# Substitutions in a nanobody against CutA

The target is the divalent-cation tolerance protein CutA from Neomegalonema: MSAEDQDSETRAVAVLVSAPSRAEARRLARLLLEQGLAACVQLSPIDSLYLWKDAIQEDEEILMIVKTRAALFPALEALLRESHGYETPEILALPVSAGSAPYLEWLRASTRDPA

The starting nanobody, numbered sequentially along its chain, is: EVQLVESGGGLVQAGGSLRLSCAASGFTFSNYAMTWYRQAPGKEREWVAAILSDGDTNYADSVKGRFTISRDNSKNTVYLQMNSLKPEDTAVYYCNVWVTTEEIPGEDYWGQGTQVTVSS

Predicted starting complex, target first:
């Protein structure tokens, strides 16, 4: 097993996705899970503050934390962009620098192999 | 053994309609999402539509409003009704399922595909 196989940056990611409502977040989560593009999707209500047109905006959103493999990110991003009801979805992959071996094994087994 | 068999493709003029079928066997059909993909010559395979185990449907933006995916769990069959067809819909259409069991961890199954050709 090479050092790159131990690098969570190349194998597992937590993908941050913002959704405008709980209903939309649940729809996308179910799609990702049943398509084998995610092992787990966690949903949390958040308040988002950001600058837009010279003013601070404040939105209530749902943060989706999508646990998947880095190699699946292109397919996951494509599907989300084609299936979202949100005009400009935030889709950010964070590399998993470390995880317990049983969890990472389960993550791999619970997701499809990349094309 | 999981098997998927597509049918219903053919040649159609732009603006026309076709209905694709995918007969499935070898797994508990009602427990899994069924998906249609397509692949045009020289291009990568592209996701088209999915119907989840509970019947929820999801579509690529390029086909929304024109294509309808459905399933009949009593016949282990998924369908793709394609209306208002355009030349850019020309492709081989594939049925797909991703099956996970205690005995078969995470495996994709694909049909052989059915050709759809839309003439201008």
């Amino acid at each position: 097993m090479s050092a790159e196989d131990q690098d969570s940056e190349t194998r597992a990611v937590a993908v941050l996705v913002s959704a405008p409502s709980r209903a939309e977040a649940r729809r996308l989560a179910r799609l990702l899970l049943e398509q084998g593009l995610a092992a787990c999707v966690q949903l949390s209500p958040i308040d988002s503050l950001y600058l837009w047109k010279d003013a601070i905006q404040e939105d209530e959103e749902i943060l989706m934390i999508v646990k998947t493999r880095a190699a699946l990110f292109p397919a996951l991003e494509a599907l989300l962009r084609e299936s979202h009801g949100y005009e400009t979805p935030e889709i950010l992959a964070l590399p998993v620098s470390a995880g317990s071996a049983p969890y990472l094994e389960w993550l791999r087994a619970s997701t499809r192999d990349p094309a | 053994e999981v098997q998927l068999v597509e049918s219903g493709g053919g040649l159609v003029q732009a603006g026309g309609s076709l209905r694709l079928s995918c007969a499935a066997s070898g797994f508990t059909f009602s427990n899994y999402a069924m998906t249609w993909y397509r692949q045009a010559p020289g291009k990568e395979r592209e996701w088209v539509a999915a119907i989840l185990s509970d019947g929820d449907t999801n579509y690529a933006d390029s086909v929304k409003g024109r294509f309808t995916i459905s399933r009949d769990n009593s016949k282990n069959t998924v369908y793709l009704q394609m209306n208002s067809l355009k030349p850019e819909d020309t492709a081989v259409y594939y049925c797909n399922v991703w099956v996970t069991t205690e005995e078969i961890p995470g495996e994709d199954y694909w049909g052989q595909g059915t050709q759809v050709t839309v003439s201008s």

The site spans the target's helical residues R27, R30, L31, E34, Q35, L79, E82, S83, A109 and S110, and its loop residues G36 and T111 to D113. All structures and binding outcomes here are computed, not measured. Each variant is compared with its parent, the best design so far, and substitutions always refer to the binder.

## D54N, N58G and G106S

True or false: these substitutions weaken predicted binding.

True, and no reliable pose emerges. In the parent's CDR2, D54 forms a salt bridge with target R30, while N58 hydrogen-bonds to target R27 and touches L31. Losing the charge or the side chain could matter more than changing CDR3's G106, which only grazes target A109.

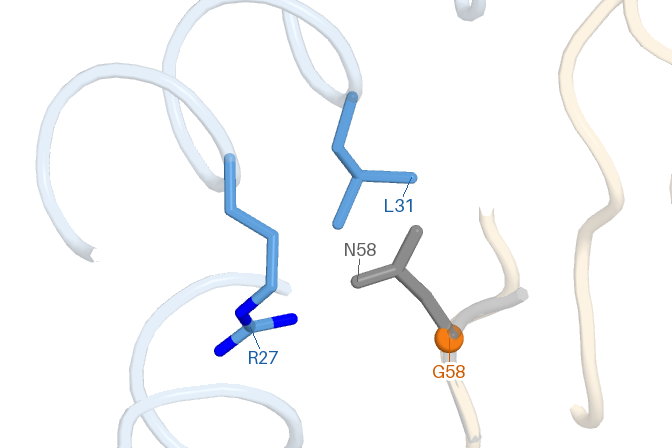
N58G overlaid on the parent's pose, with the old side chain gray, the new residue orange and target R27 and L31 blue. In every panel, a dashed line is a polar contact in that particular model; the text counts only contacts that most of the models share.

## D56E and T100R

Quick sanity check on this pair: predicted gain, loss, or wash?

Gain, and this becomes the parent. In CDR2, the longer E56 turns a marginal contact with target R30 into a salt bridge. In CDR3, R100 brushes target S110, where threonine made no steady contact. Either could contribute.

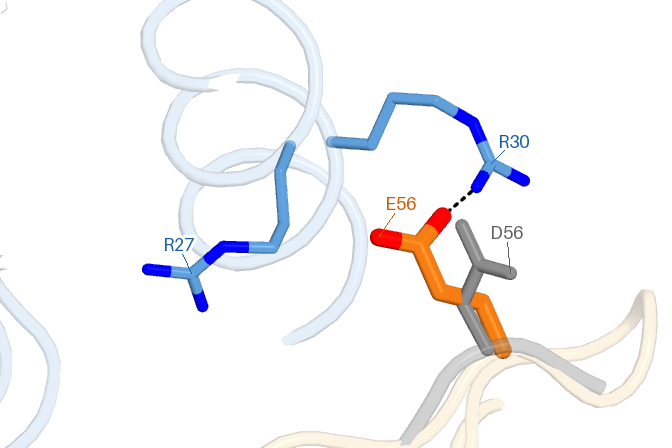
D56E with target R27 and R30.

## W98Q

Relative to the parent, is W98Q predicted to bind more tightly or more loosely?

Much more loosely, with no dependable pose. CDR3's W98 lies against target G36, S110, T111 and R112, and flexible, polar glutamine probably cannot replace that broad ring.

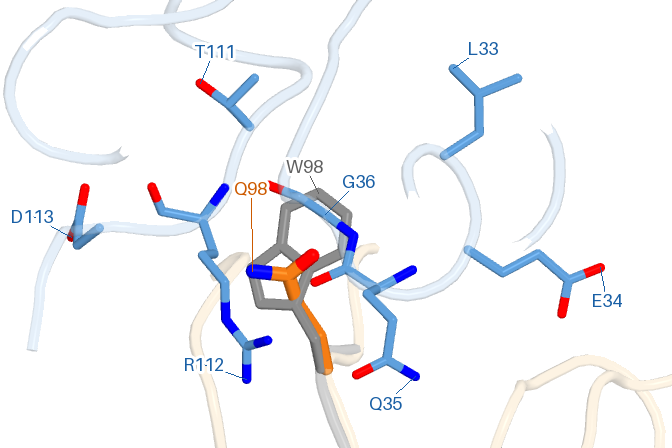
W98Q overlaid on the parent's pose, near target G36, T111 and R112.

## A50G and Y59W

True or false: this CDR2 pair lowers predicted affinity.

True, sharply, and the model finds no convincing pose. A50 only skims target L31 and Q35, and Y59 skims target E82 and S83. Such light contacts do not explain the loss.

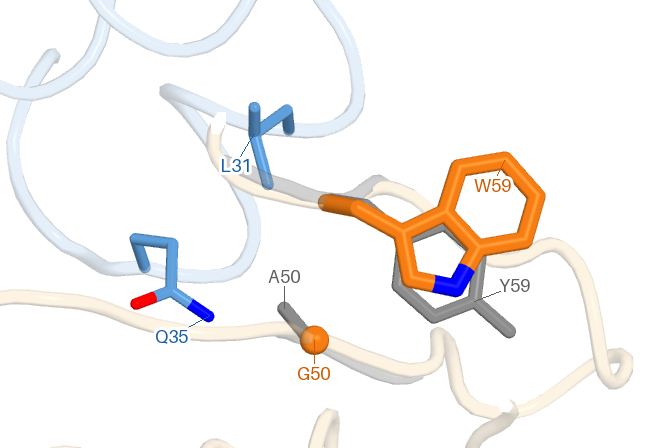
A50G and Y59W overlaid on the parent's pose, near target L31 and Q35.

## T35H

Is T35H a predicted gain, loss, or wash?

A large loss, leaving the pose uncertain. The binder's T35, in CDR1, hydrogen-bonds to the target's Q35. Histidine can hydrogen-bond too, but its ring may not fit here.

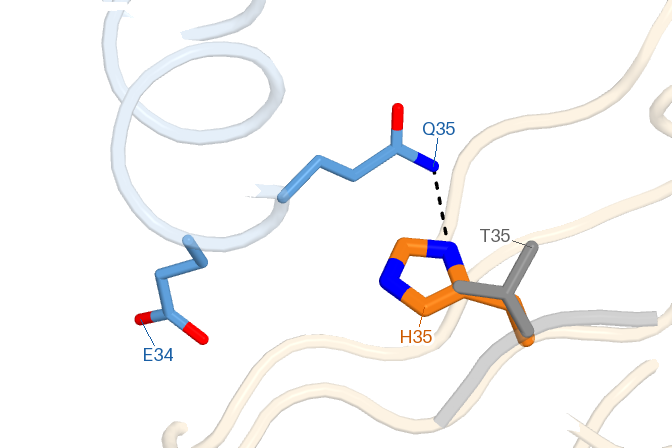
T35H with target E34 and Q35.

## N58F

Is N58F a tighter or looser binder than its parent in the model?

Much tighter, and it is carried forward. Phenylalanine gives up the hydrogen bond to target R27 and packs against both R27 and L31. Leucine and the long arginine side chain likely offer a good surface for a ring. Nearby, binder E56 switches its salt bridge from target R30 to R27, and binder D54 settles against R30.

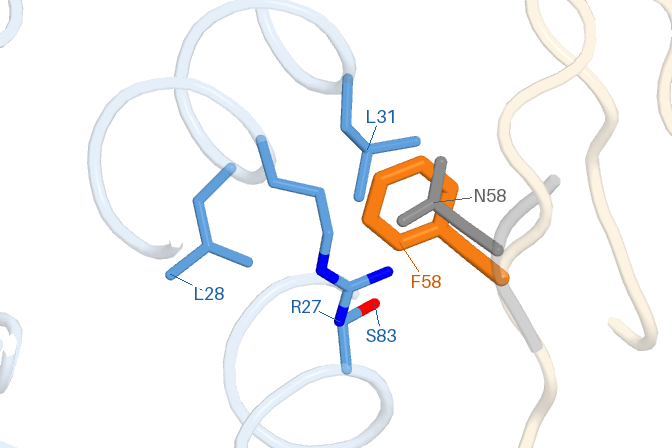
N58F with target R27, L28, L31 and S83.

## S53F

True or false: S53F makes a weaker predicted binder.

True, by a wide margin. CDR2's S53 hydrogen-bonds to target E34 through both backbone and side chain. Phenylalanine keeps the backbone bond but swaps the other for packing, probably a poor trade beside a carboxylate. Binder K64 also loses its bond to target E82.

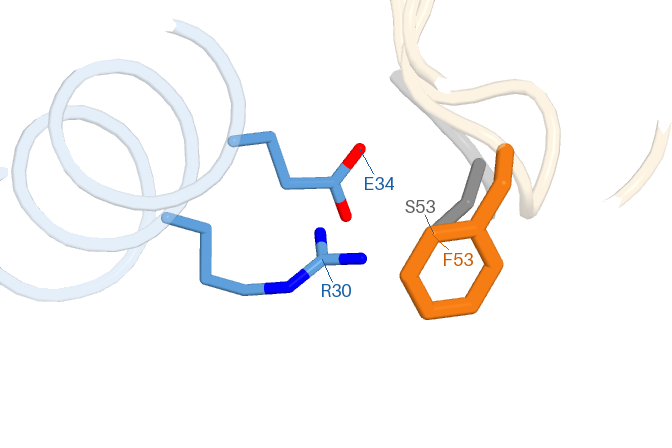
S53F with target R30 and E34.

## L52Y, F58Y and W98F

Do these three add up to a predicted gain, loss, or wash?

A large loss, without a trustworthy pose. All three alter packing residues, including CDR2's L52, which rests on target R30, L31 and E34. Tyrosine may crowd that spot, though this variant cannot assign blame.

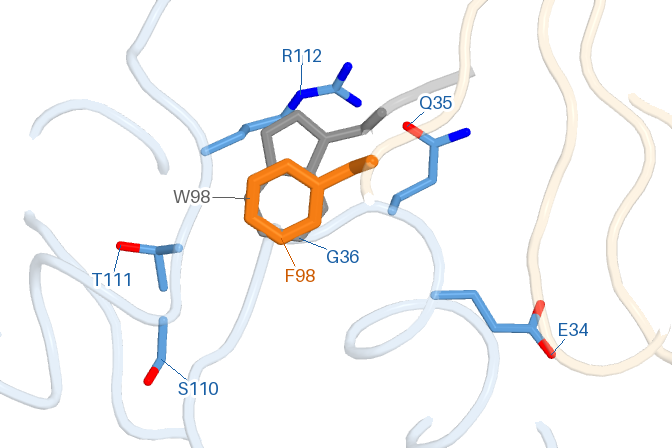
W98F with target G36 and S110 to R112.

## Y59H and W98Y

Does this pair tighten or loosen predicted binding?

It loosens it. Position 59 still just grazes target E82. Y98 keeps packing on target G36 and R112 and hydrogen-bonds to the backbone of T111 and R112, but no longer packs on S110 or T111. That reduced coverage may be the cost.

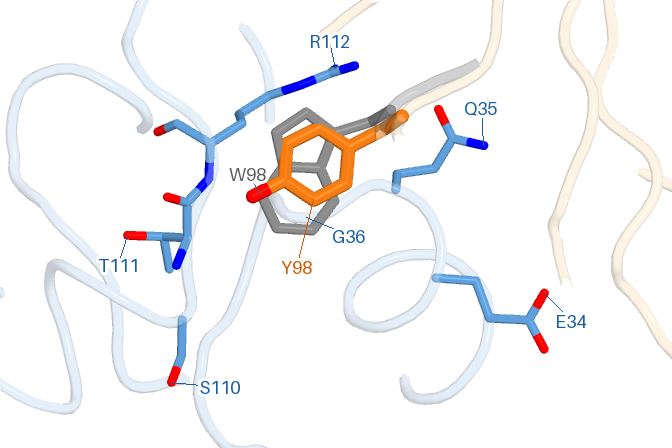
W98Y with target G36 and S110 to R112.

## D108G

True or false: D108G weakens modelled binding.

True, greatly. CDR3's D108 forms a salt bridge with target R112, whereas glycine makes no steady contact. The lost charge pair is the likely cause, although glycine may also loosen the loop.

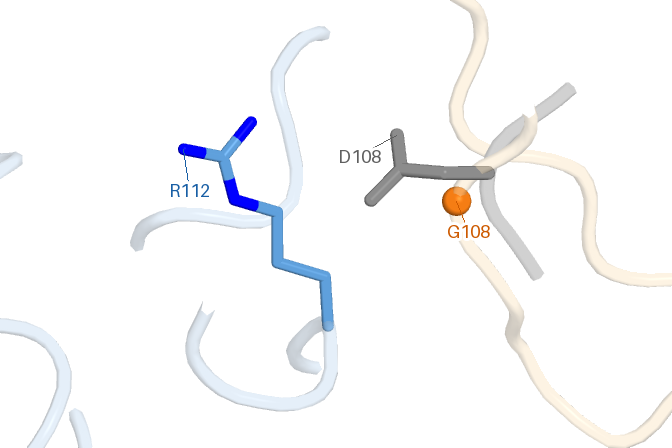
D108G with target R112.

## E56D, W98F and T101S

Quick check on this trio: predicted gain, loss, or wash?

Gain, giving a new parent. D56 keeps the salt bridge to target R27, F98 covers the same four target residues as tryptophan, and CDR3's position 101 still makes no steady contact. Target R112 gains a hydrogen bond from the binder's framework Y37 and packing from D108. The smaller ring may let these settle, but no substitution is isolated.

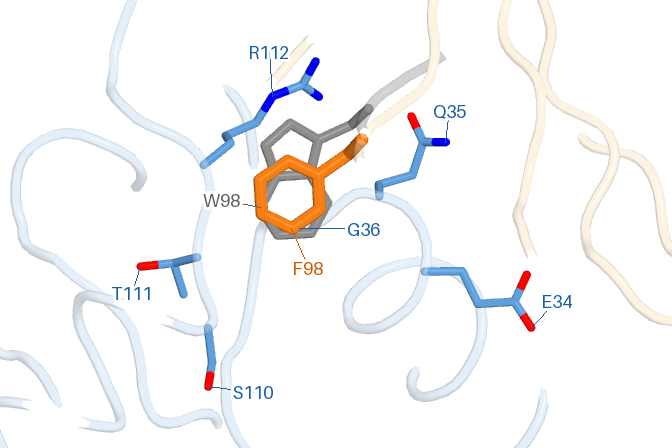
W98F with target G36 and S110 to R112.

## L52Y and S53Y

Relative to the parent, is this variant expected to be tighter or looser?

Far looser, with no credible pose. Two bulky rings replace the leucine lying on target R30, L31 and E34 and the serine bonded to E34. Crowding is plausible, consistent with S53F.

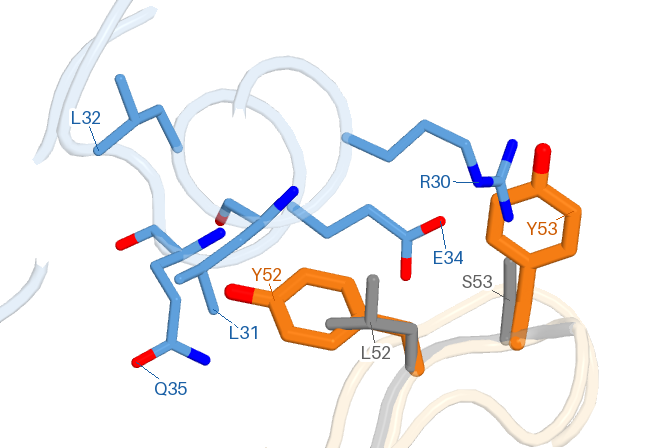
L52Y and S53Y overlaid on the parent's pose, near target R30, L31 and E34.

## F98Y

True or false: F98Y reduces predicted affinity.

True, steeply. Tyrosine bonds to the backbone of target R112 but again gives up packing on S110 and T111, and binder Y37 loses its bond to R112. The added hydroxyl seems to shift the ring from its preferred seat.

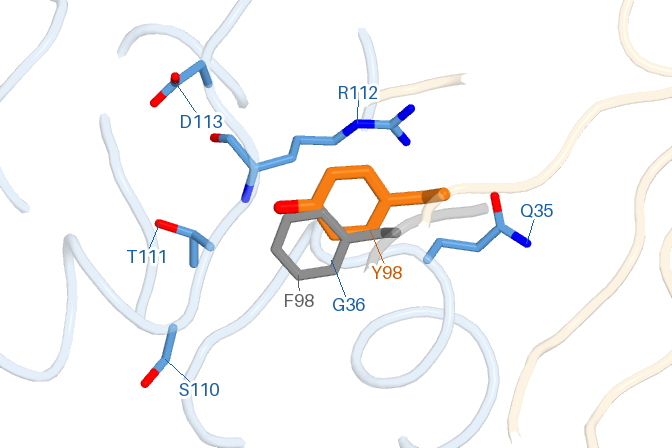
F98Y with target G36 and S110 to R112.

## F58V and R100W

Is this pair a predicted gain, loss, or wash?

A large loss. Valine touches target L31 and S83 but leaves R27, which also loses its bonds to binder D56 and T57. R100 now packs on target S110 and bonds to its backbone, whereas tryptophan only brushes A109 and S110. Both changes could contribute.

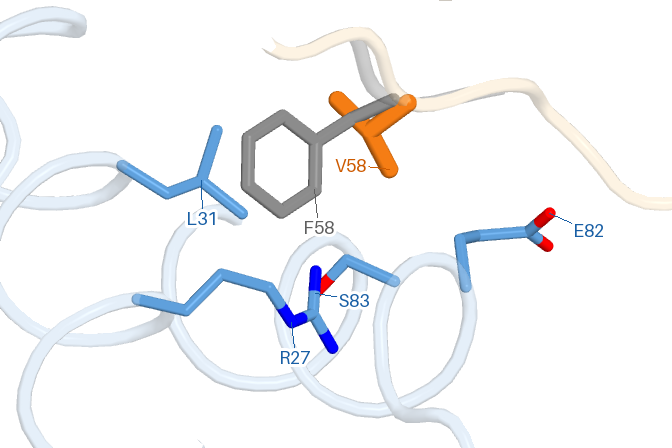
F58V with target R27, L31, E82 and S83.

## T35H and F58W

Is predicted binding tighter or looser with these two?

Much looser, and no firm pose is found. The pair alters the bond to target Q35 and the ring on target R27 and L31. T35H was already damaging alone, so this says little about tryptophan.

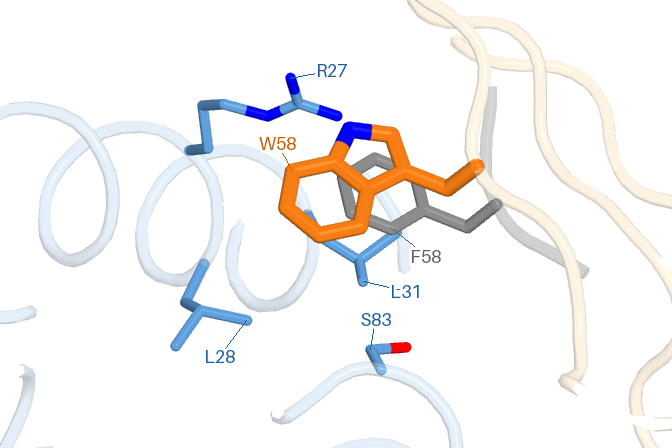
F58W with target R27, L28, L31 and S83.

## A33K and L52N

True or false: this pair makes predicted binding weaker.

True, far weaker, with the pose unresolved. CDR1's A33 sits against target E34. Lysine offers a complementary charge but may lack room, while asparagine removes leucine's nonpolar surface from target R30, L31 and E34.

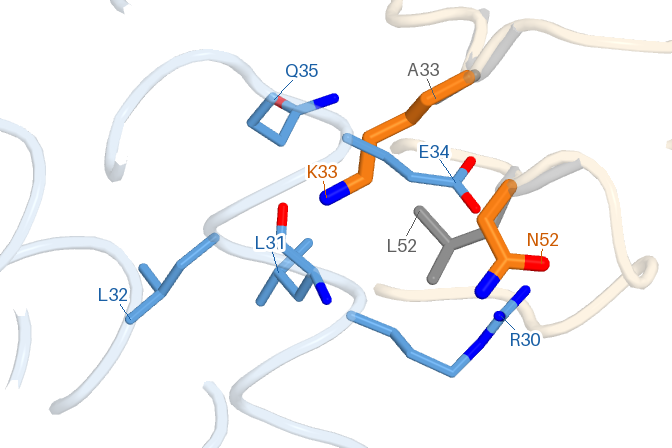
A33K and L52N overlaid on the parent's pose, near target R30, L31 and E34.

## T35S, L52A and S53D

Quick sanity check on these three: modelled gain, loss, or wash?

A large loss, with no reliable pose. Serine keeps a hydroxyl for target Q35, but alanine removes most of the packing side chain at 52, and aspartate puts negative charge beside target E34. Their effects cannot be separated.

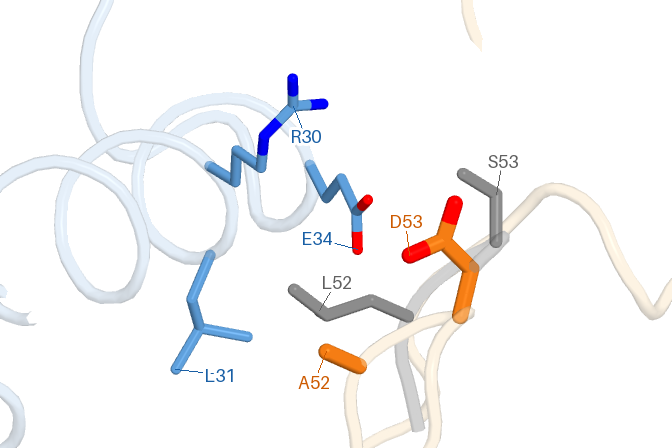
L52A and S53D with target R30, L31 and E34.

## F58Y

Relative to the parent, is F58Y a tighter or looser predicted binder?

Neither; predicted affinity is about the same, and the parent stays. Tyrosine preserves the packing on target R27 and L31 and adds a hydrogen bond to R27, while binder T57 loses its own. The shared ring appears to be what counts.

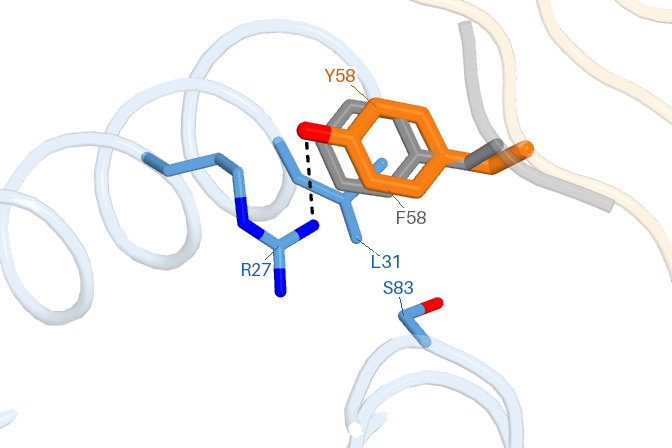
F58Y with target R27, L31 and S83.

## T35F, D54Q and F58R

True or false: this combination weakens predicted binding.

True, severely, and the pose is uncertain. T35F removes the hydroxyl that bonds to target Q35, D54Q removes the charge paired with target R30, and F58R puts positive charge near target R27. Any of these could hurt.

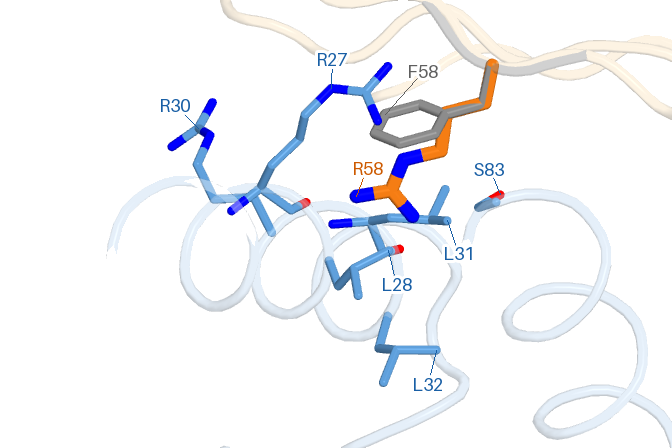
F58R overlaid on the parent's pose, near target R27, R30 and L31.

## What this target wants from a binder

The best design carries N58F, W98F, T100R and T101S, with position 56 back at aspartate. It is predicted to bind far better than the start, through a confidently modelled interface.

Its sequence is: EVQLVESGGGLVQAGGSLRLSCAASGFTFSNYAMTWYRQAPGKEREWVAAILSDGDTFYADSVKGRFTISRDNSKNTVYLQMNSLKPEDTAVYYCNVFVRSEEIPGEDYWGQGTQVTVSS

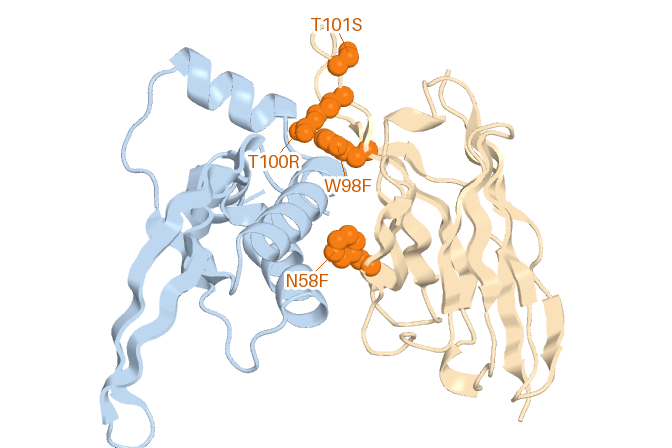
The final complex, with the target pale blue, the binder pale orange and side chains that differ from the start as orange spheres.

The predictions favor two aromatic contacts: phenylalanine or tyrosine at binder 58, against target R27 and L31, and phenylalanine or tryptophan at binder 98, across target G36 and S110 to R112. They also favor acids facing the target's arginines, most clearly binder D108 with R112, and probably D54 with R30 and either acid at 56 with R27.

Around target L31, E34 and Q35, the models prefer the binder's compact polar T35 and S53. They also retain A33 and L52, as well as R100 by target S110, though these are changed only in combinations. The predictions argue against rings at 35 or 53, glutamine or tyrosine at 98, and removing the acid at 108.